# Reading a minibinder interface against an SPW repeat protein

The target is an SPW repeat protein from Planctomycetaceae, or possibly one domain of it.

Target sequence: MQGFVKFNKGVMSMPKPIKAWLFVLIFFNGFTPILFLHHTEAQATLAAIFGAALLMSFLTARFGFTRILGLGHILWIPLVGWLAMRLNQIPPDDSFGLWVRGVIVVNSLSLIMDIIDVIRYARGDHKELVPDL

Starting minibinder: SEEIEIIIEILEHYVDLLDLALIGFKIIYKSMSKDDEDAPRVKKVIKIIKKIRKIIKKIIKKLKKELEKQ

Predicted structure:
């Protein structure tokens, strides 16, 4: 609970461009899968974002609101890999096919930034990203 | 108390996320062909989000009343 509250306060305190990007991620991984719940791909995407929320709350509680949160989307690595492997079975000619490709693109971009954050954390940048949480 | 204030702030943030999601789904719906088989599903999702938003706003109102008693 305390980690969940601190994580949310940290996100709420981020600069507007970062919050806009975080919303894009939430829209593709949390809201739009509801349209496609009859597909296993949407179910897996929802499970992964739920797992990410739990993991980031834990990481915030244990290590603070820091660049360690780049580990928070680790479940997106197998998700993106699995979705990419399924693309030849998912034509791009309907909204589901476009949505799967959108998830792959936005989650992959996020993972690149997450890797950079984790590398910076590992190199000693452990500071809280938001003062006075 | 301070805990109630924090919960209210988080819930208001979630209402803002739902408002952004509604904008997103309304744009999706507007861009769809009227014959698109997914269009009714998008409308259903919009209705669900509106219901969740209403529930959260009710919770916020109750929490603000509780805060005023303290």
């Amino acid at each position: 609970m305390q980690g969940f509250v601190k994580f949310n306060k940290g996100v709420m305190s981020m600069p507007k461009p970062i919050k806009a990007w975080l919303f894009v991620l939430i829209f593709f991984n949390g809201f739009t899968p509801i349209l496609f719940l009859h597909h296993t791909e949407a179910q897996a995407t929802l499970a992964a974002i739920f797992g990410a929320a739990l993991l980031m709350s834990f990481l915030t509680a244990r290590f603070g609101f820091t660049r360690i949160l780049g580990l928070g989307h680790i479940l997106w690595i197998p998700l993106v890999g699995w979705l990419a492997m399924r693309l030849n079975q998912i034509p791009p000619d309907d909204s589901f096919g476009l949505w799967v490709r959108g998830v792959i693109v936005v989650n992959s971009l996020s993972l690149i930034m997450d890797i950079i954050d984790v590398i910076r954390y590992a190199r000693g940048d452990h500071k809280e990203l938001v003062p006075d949480l | 108390s301070e805990e109630i204030e924090i919960i209210i702030e988080i819930l208001e943030h979630y209402v803002d996320l739902l408002d952004l999601a509604l904008i997103g789904f309304k744009i999706i719906y507007k861009s769809m062909s009227k014959d698109d088989e997914d269009a009714p599903r998008v409308k259903k999702v919009i209705k669900i989000i509106k219901k969740i938003r209403k529930i959260i706003k009710k919770i916020i109102k109750k929490l603000k009343k509780e805060l005023e008693k303290q």

Every structure and binding outcome here is a computed prediction, with no experimental measurement behind it.

## Helix 1, from Lys9 to the target's phenylalanines

I6D with L20M, both in the binder's first helix, produces tighter predicted binding than the starting design. Ile6 only rests against target Lys9, whereas Asp6 forms a salt bridge with it and also touches target Val5. Met20 meets target Phe23, as Leu20 does. The new charge pair is the likelier explanation, though the mutations arrive together. Both are carried forward, and this variant becomes the baseline.

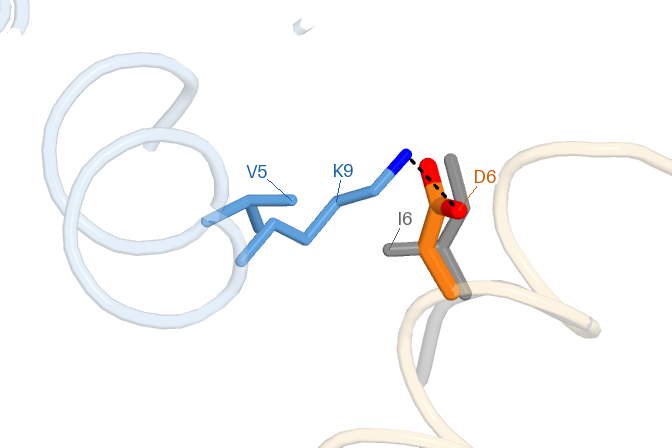
I6D beside target Val5 and Lys9, with the old side chain gray, the new one orange and the target's residues blue. Throughout, dashed lines are the polar contacts of just the one model drawn; a bond that most other predictions lack is treated as absent in the text.

The H13F and M20L variant is predicted to engage the target about as strongly as the baseline. Phe13 keeps the histidine's contact with target Met12 and adds Val11, while Leu20 still sits on target Phe23. Binder Arg41 also gains a hydrogen bond to the backbone of target Leu35. The extra contacts bring no net benefit, so the baseline stays.

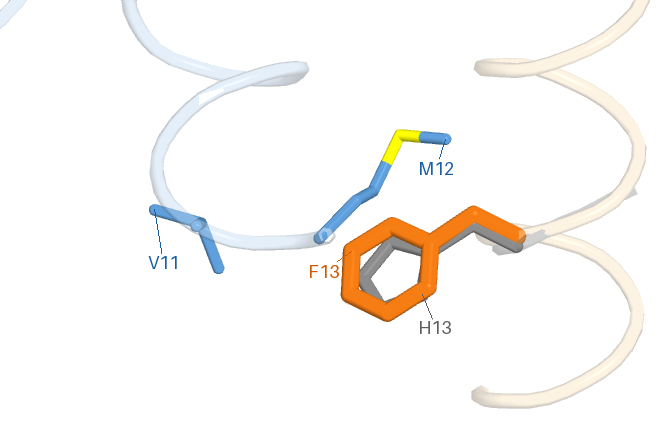
H13F with target Val11 and Met12.

The computed call for A21V with I28L is a loss. Binder Ala21 lies against target Phe27 and Phe31, and the branched valine reaches Phe23 as well. Leu28 gives up the isoleucine's contact with target Phe27 and only grazes Leu35. Crowding at 21 or poorer packing at 28 could be responsible.

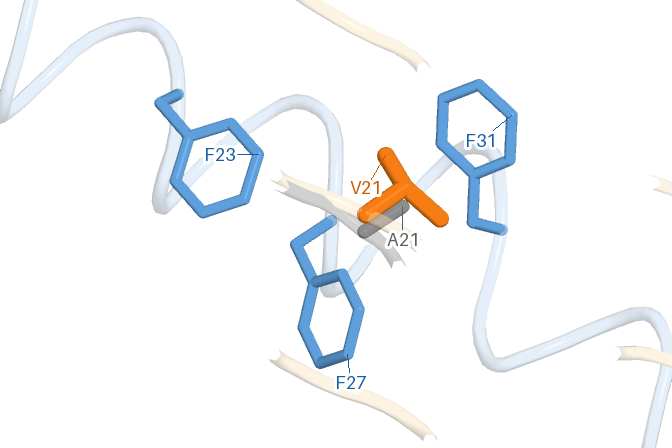
A21V among target Phe23, Phe27 and Phe31.

Predicted binding after I10M and V45A is reduced. On helix 1, Met10 keeps target Val5 and Asn8 and extends to Phe4, which binder Tyr14 now touches too. On helix 2, Ala45 contacts target Ile34 where the valine contacts Leu35. A more flexible chain at 10 or less hydrophobic surface at 45 may outweigh the additions.

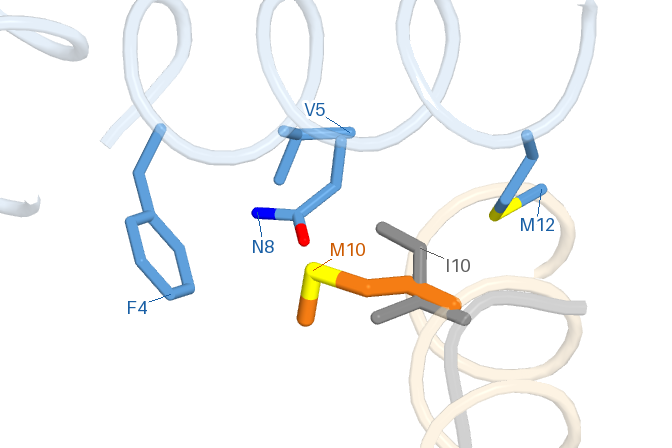
I10M with target Phe4, Val5, Asn8 and Met12.

Modelling places D6L with Y14W far below the baseline. Leu6 still touches target Lys9, but loses the salt bridge and the contact with Val5. Trp14 retains the tyrosine's hydrogen bond to target Asn8 without its packing there. Both mutations erode the same end of the interface, so either could drive the drop.

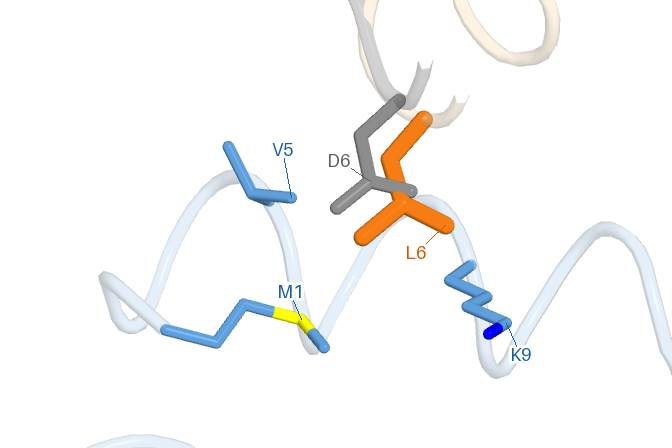
D6L near target Met1, Val5 and Lys9.

## The aromatic patch at Phe23, Phe27 and Phe31

L18Y with G24I produces tighter predicted binding than the baseline. Tyr18 takes over the leucine's contact with target Phe31. Gly24, having no side chain, hardly reaches target Phe27, but Ile24 lies against both Phe23 and Phe27. Filling that space with a hydrophobic group plausibly helps, as may replacing a flexible glycine within a helix, although the tyrosine's share cannot be separated.

Elsewhere, binder Tyr14 gains target Phe4, binder Leu17 gains target Phe23, and binder Arg41 hydrogen-bonds to the target's Leu35 backbone, while binder Ile28 leaves target Phe27. The new baseline carries I6D, L18Y, L20M and G24I.

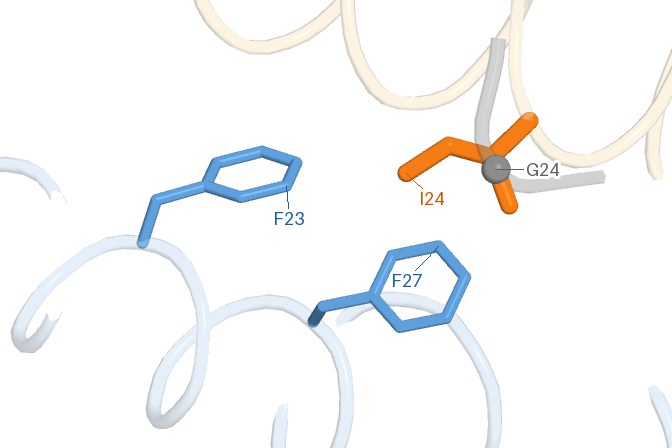
G24I against target Phe23 and Phe27.

The M20L and A21W variant is expected to engage the target much less strongly. Leu20 keeps target Phe23, and Trp21 adds target Phe23 and Ile26 to the alanine's partners. However, binder Tyr14, Leu17 and Ile24 lose target Phe4, Phe23 and Phe27, respectively. Since M20L also appears in a neutral variant, the likelier problem is the large indole wedging the surfaces apart.

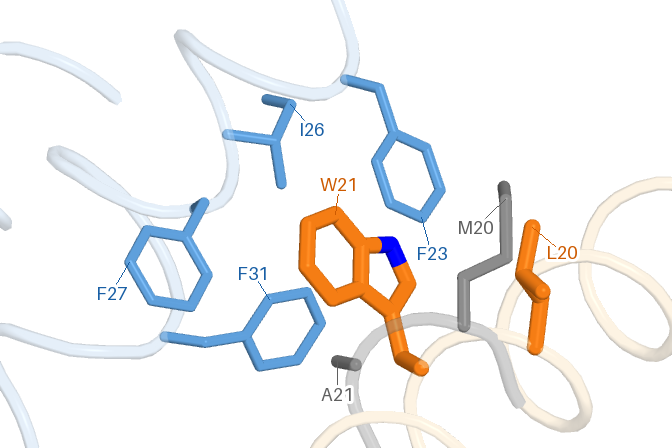
A21W and M20L with target Phe23, Ile26, Phe27 and Phe31.

For E3D with F25R, the predicted result is a loss. Binder Glu3 only brushes target Gln2, and Asp3 has no lasting contact. The bigger change is at 25, where phenylalanine spans target Phe27, Phe31, Thr32 and Leu35. Arginine keeps Phe27 and Thr32, even hydrogen-bonding to the latter, but releases the other two. That bond seems a poor trade for a ring on such an oily surface.

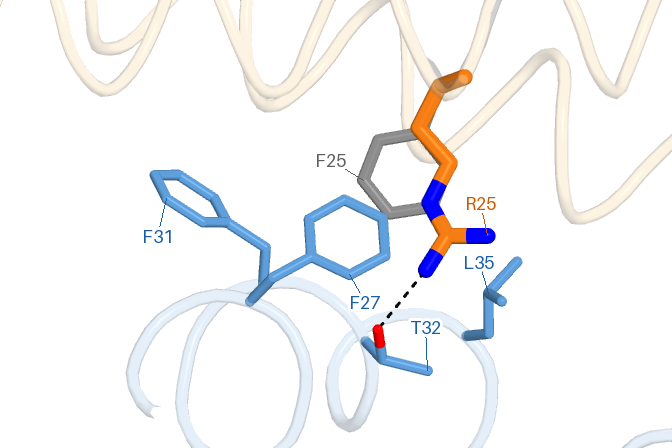
F25R with target Phe27, Phe31, Thr32 and Leu35.

## Helix 2 and the ends of the interface

Predicted binding after I10H and V45I falls sharply, and the model cannot place the binder with confidence. In the baseline, Ile10 sits against target Val5, Asn8 and Lys9, and Val45 against target Ile34 and Leu35. A polar ring may suit the first site badly, or an extra carbon may crowd the second, but there are no reliable new contacts to tell.

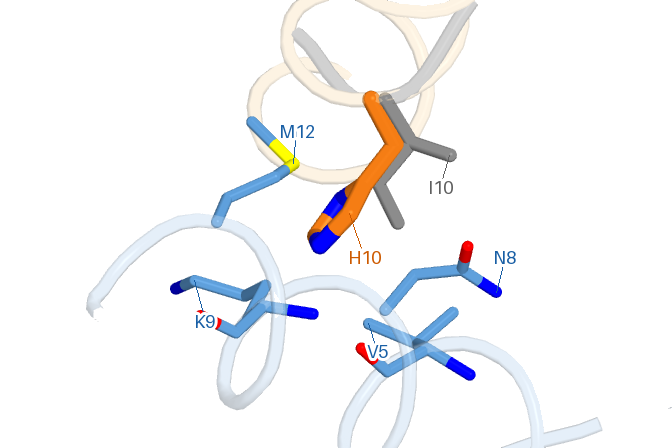
I10H, laid onto the baseline's pose, with target Val5, Asn8, Lys9 and Met12.

R41H with V45P ranks below the baseline in the predictions. Binder Arg41 hydrogen-bonds to the target's Leu35 backbone and leans on its His38, while the shorter histidine just skims Leu35. Pro45 keeps the valine's partners, but proline tends to distort helices. Binder Asp38 also loses its hydrogen bond to target Ser95, and binder Val42 leaves target Leu35, suggesting that this stretch of helix 2 loosens.

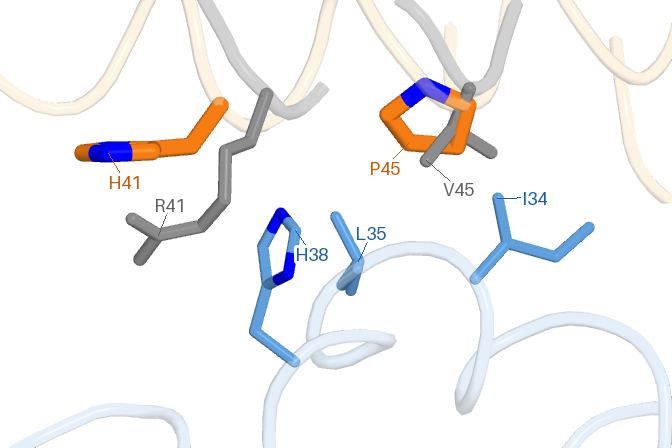
V45P and R41H beside target Ile34, Leu35 and His38.

D6W with E9Q gives looser predicted binding. Trp6 rests on target Lys9 without the aspartate's salt bridge or its contact with Val5. Gln9 mostly loses the glutamate's contact with target Met12, and binder Leu17 leaves target Phe23. As with leucine, an uncharged residue at 6 accompanies a decline, which supports a role for the charge without isolating it.

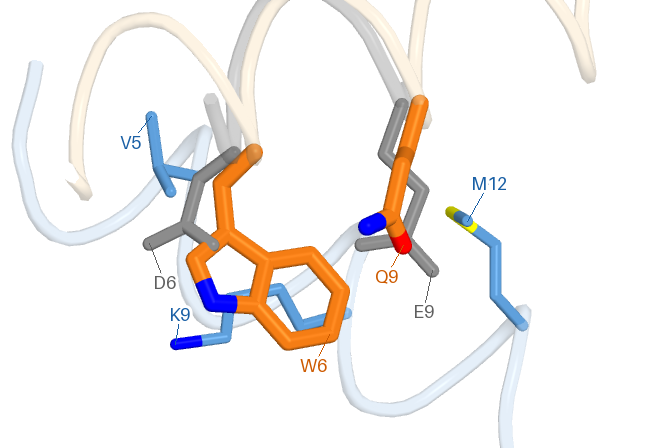
D6W and E9Q with target Val5, Lys9 and Met12.

The A21Q and V45R variant is predicted to engage the target far more weakly, and no dependable complex emerges. Ala21 faces target Phe27 and Phe31, and Val45 faces target Ile34 and Leu35. Both sites are hydrophobic, and both replacements are longer and polar, so crowding and the cost of shedding water are plausible causes.

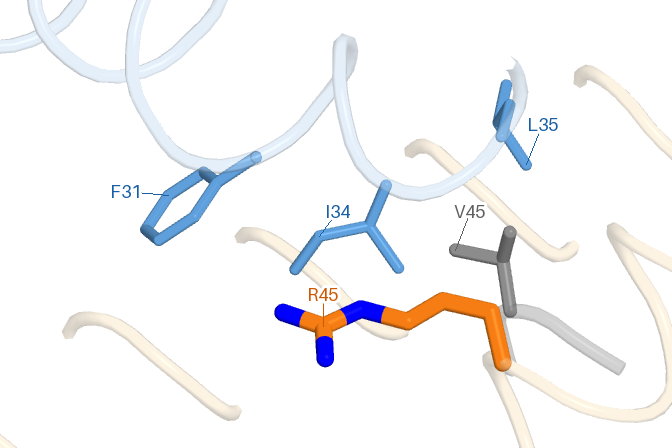
V45R near target Phe31, Ile34 and Leu35.

The computed call for H13N with D38L is essentially no change. Asn13 touches target Met12 as the histidine does. Leu38 loses the aspartate's hydrogen bond to target Ser95 and only glances off Ser95 and Phe36, while binder Arg41 loses its bond to the target backbone. These polar contacts appear dispensable here, and the baseline is kept.

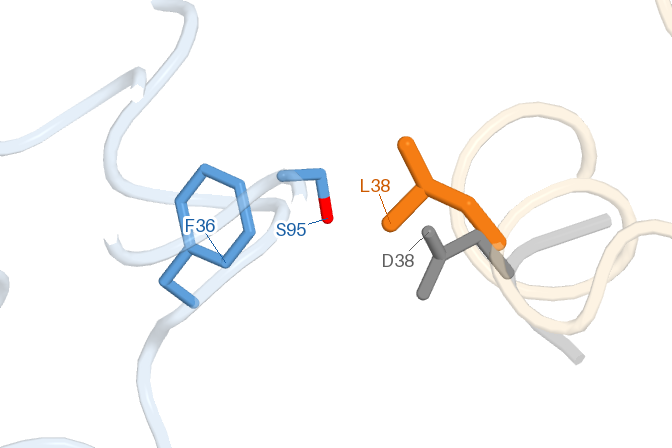
D38L with target Phe36 and Ser95.

## The middle of helix 1 and its neighbors

After Y18R and A21L, predicted binding is greatly reduced, with no trustworthy placement of the binder. Tyr18 and Ala21 both contact target Phe31 in the baseline, and Ala21 also meets Phe27. Arginine brings charge to that nonpolar patch. Leucine matches its chemistry but may be too large for the alanine's space.

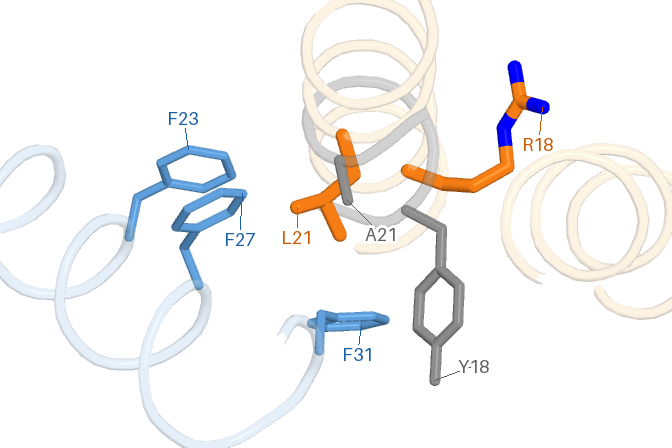
A21L and Y18R with target Phe23, Phe27 and Phe31.

Modelling puts Y14W with A21R far below the baseline and leaves the binding geometry unresolved. Tyr14 normally lies against target Phe4 and Asn8 and hydrogen-bonds to the latter, an arrangement the wider tryptophan may not reproduce. Arg21 would have to fit a long, charged chain against target Phe27 and Phe31.

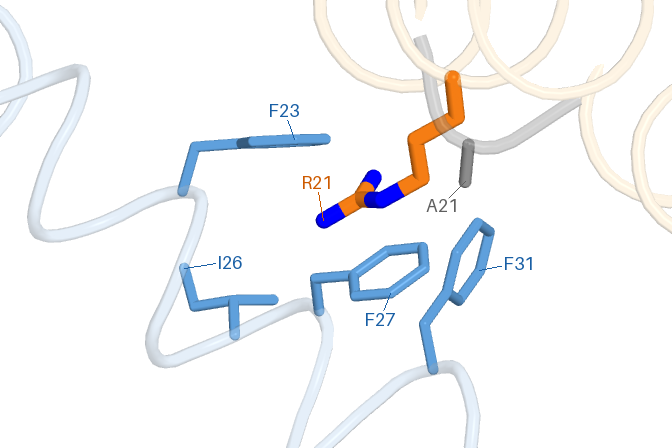
A21R among target Phe23, Ile26, Phe27 and Phe31.

Y14S with V45W produces much looser predicted binding, again without a reliable complex. Serine keeps a hydroxyl but lacks the ring that lets Tyr14 cover target Phe4 and Asn8. Tryptophan is far bulkier than the valine that fits against target Ile34 and Leu35. One site may be underfilled and the other overfilled.

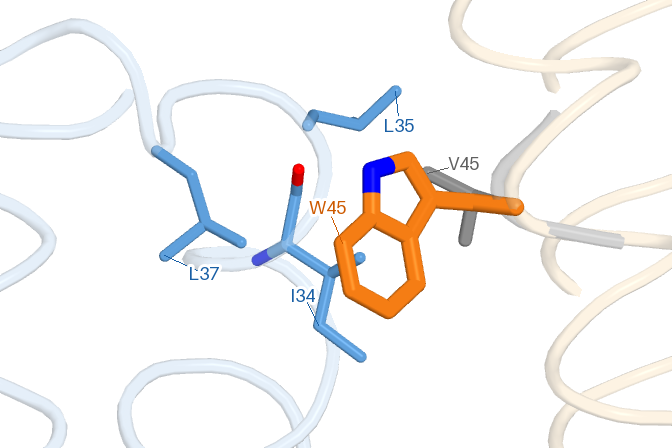
V45W, overlaid on the baseline's pose, with target Ile34, Leu35 and Leu37.

The I24M and F25S variant is expected to engage the target far less strongly. Met24 preserves the isoleucine's contacts with target Phe23 and Phe27. Ser25 abandons target Phe31, Thr32 and Leu35 and scarcely reaches Phe27. Binder Ile28 regains target Phe27, but binder Leu17 loses target Phe23 and binder Arg41 loses its backbone hydrogen bond. The missing ring at 25 is the most evident explanation.

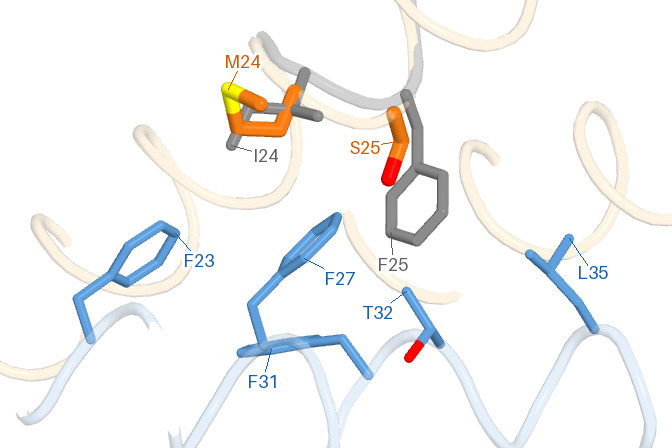
F25S and I24M with target Phe23, Phe27, Phe31, Thr32 and Leu35.

The prediction for I10A with A21R is a large loss, and the binder's position is uncertain. Alanine removes most of the side chain that Ile10 sets against target Val5, Asn8 and Lys9. Arginine again puts bulk and charge where Ala21 meets target Phe27 and Phe31. Both variants containing Arg21 fare badly, though each has another suspect mutation.

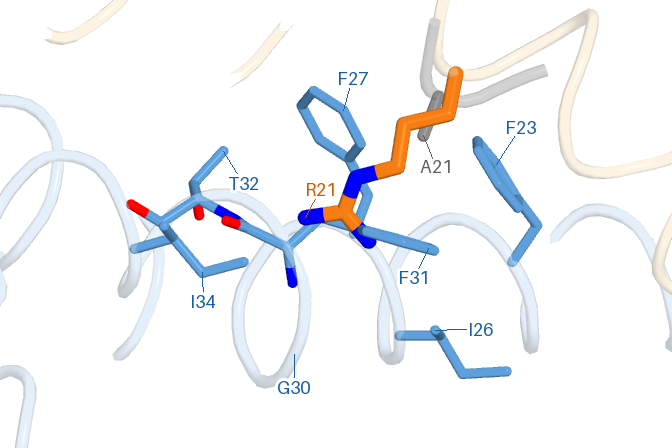
A21R, superposed on the baseline's pose, with target Phe23, Ile26, Phe27, Gly30, Phe31, Thr32 and Ile34.

Predicted binding after L17F and Y18R drops steeply. Phe17 keeps the leucine's contact with target Phe23 and adds Leu22 and Ile26, but Arg18 has little of the tyrosine's hold on target Phe31. Binder Ala21 gains target Phe23, while binder Tyr14 loses target Phe4. Weaker packing on Phe31 could explain the result, as could a shift caused by the new ring at 17.

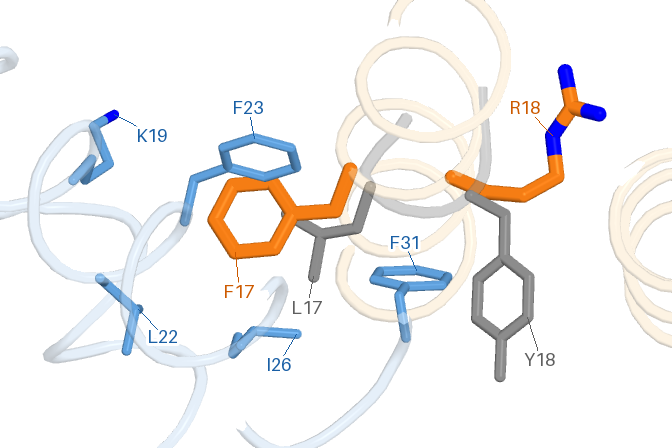
L17F and Y18R with target Lys19, Leu22, Phe23, Ile26 and Phe31.

## The complete interface

The best design overall carries I6D, L18Y, L20M and G24I. It is predicted to bind better than the starting design, and its interface is modelled with confidence.

Final sequence: SEEIEDIIEILEHYVDLYDMALIIFKIIYKSMSKDDEDAPRVKKVIKIIKKIRKIIKKIIKKLKKELEKQ

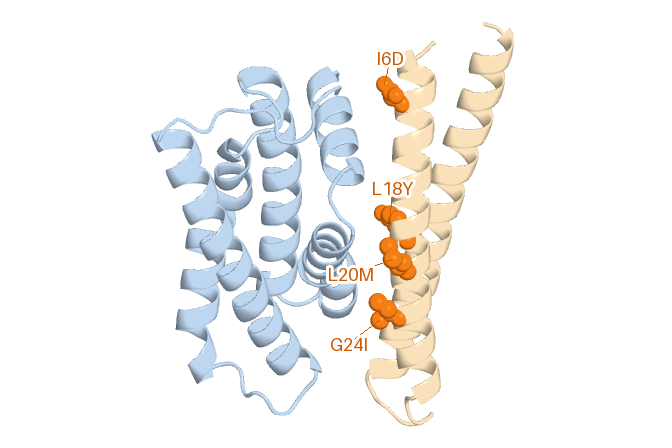
The whole final complex, with the target pale blue, the binder pale orange and side chains that differ from the start as orange spheres.

## What this target wants from a binder

Because mutations come in pairs, preferences at single positions are inferences. The predictions favor close hydrophobic packing over target Phe23, Phe27 and Phe31. On the binder, that means Leu17, tyrosine or leucine at 18, methionine or leucine at 20, Ile24 and a broad aromatic ring at 25. Amid these, position 21 seems to need a small alanine, since every variant with something larger there ranks lower, whether polar or not.

Near the target's N-terminus, the predictions favor binder Asp6 opposite target Lys9, binder Ile10 on target Val5 and Asn8, and binder Tyr14 combining packing with a hydrogen bond to target Asn8. On helix 2, they favor a compact valine at 45 against target Ile34 and Leu35, supported by binder Val42. Binder positions 13 and 38 look more forgiving.

The changes to avoid are extra bulk at 21 or 45, arginine at 18 or 25, a small polar residue at 14 or 25, proline within helix 2, and removal of the charge at 6. Touching more target residues is not enough: the predictions favor side chains that fill the available space while leaving their neighbors' main contacts intact.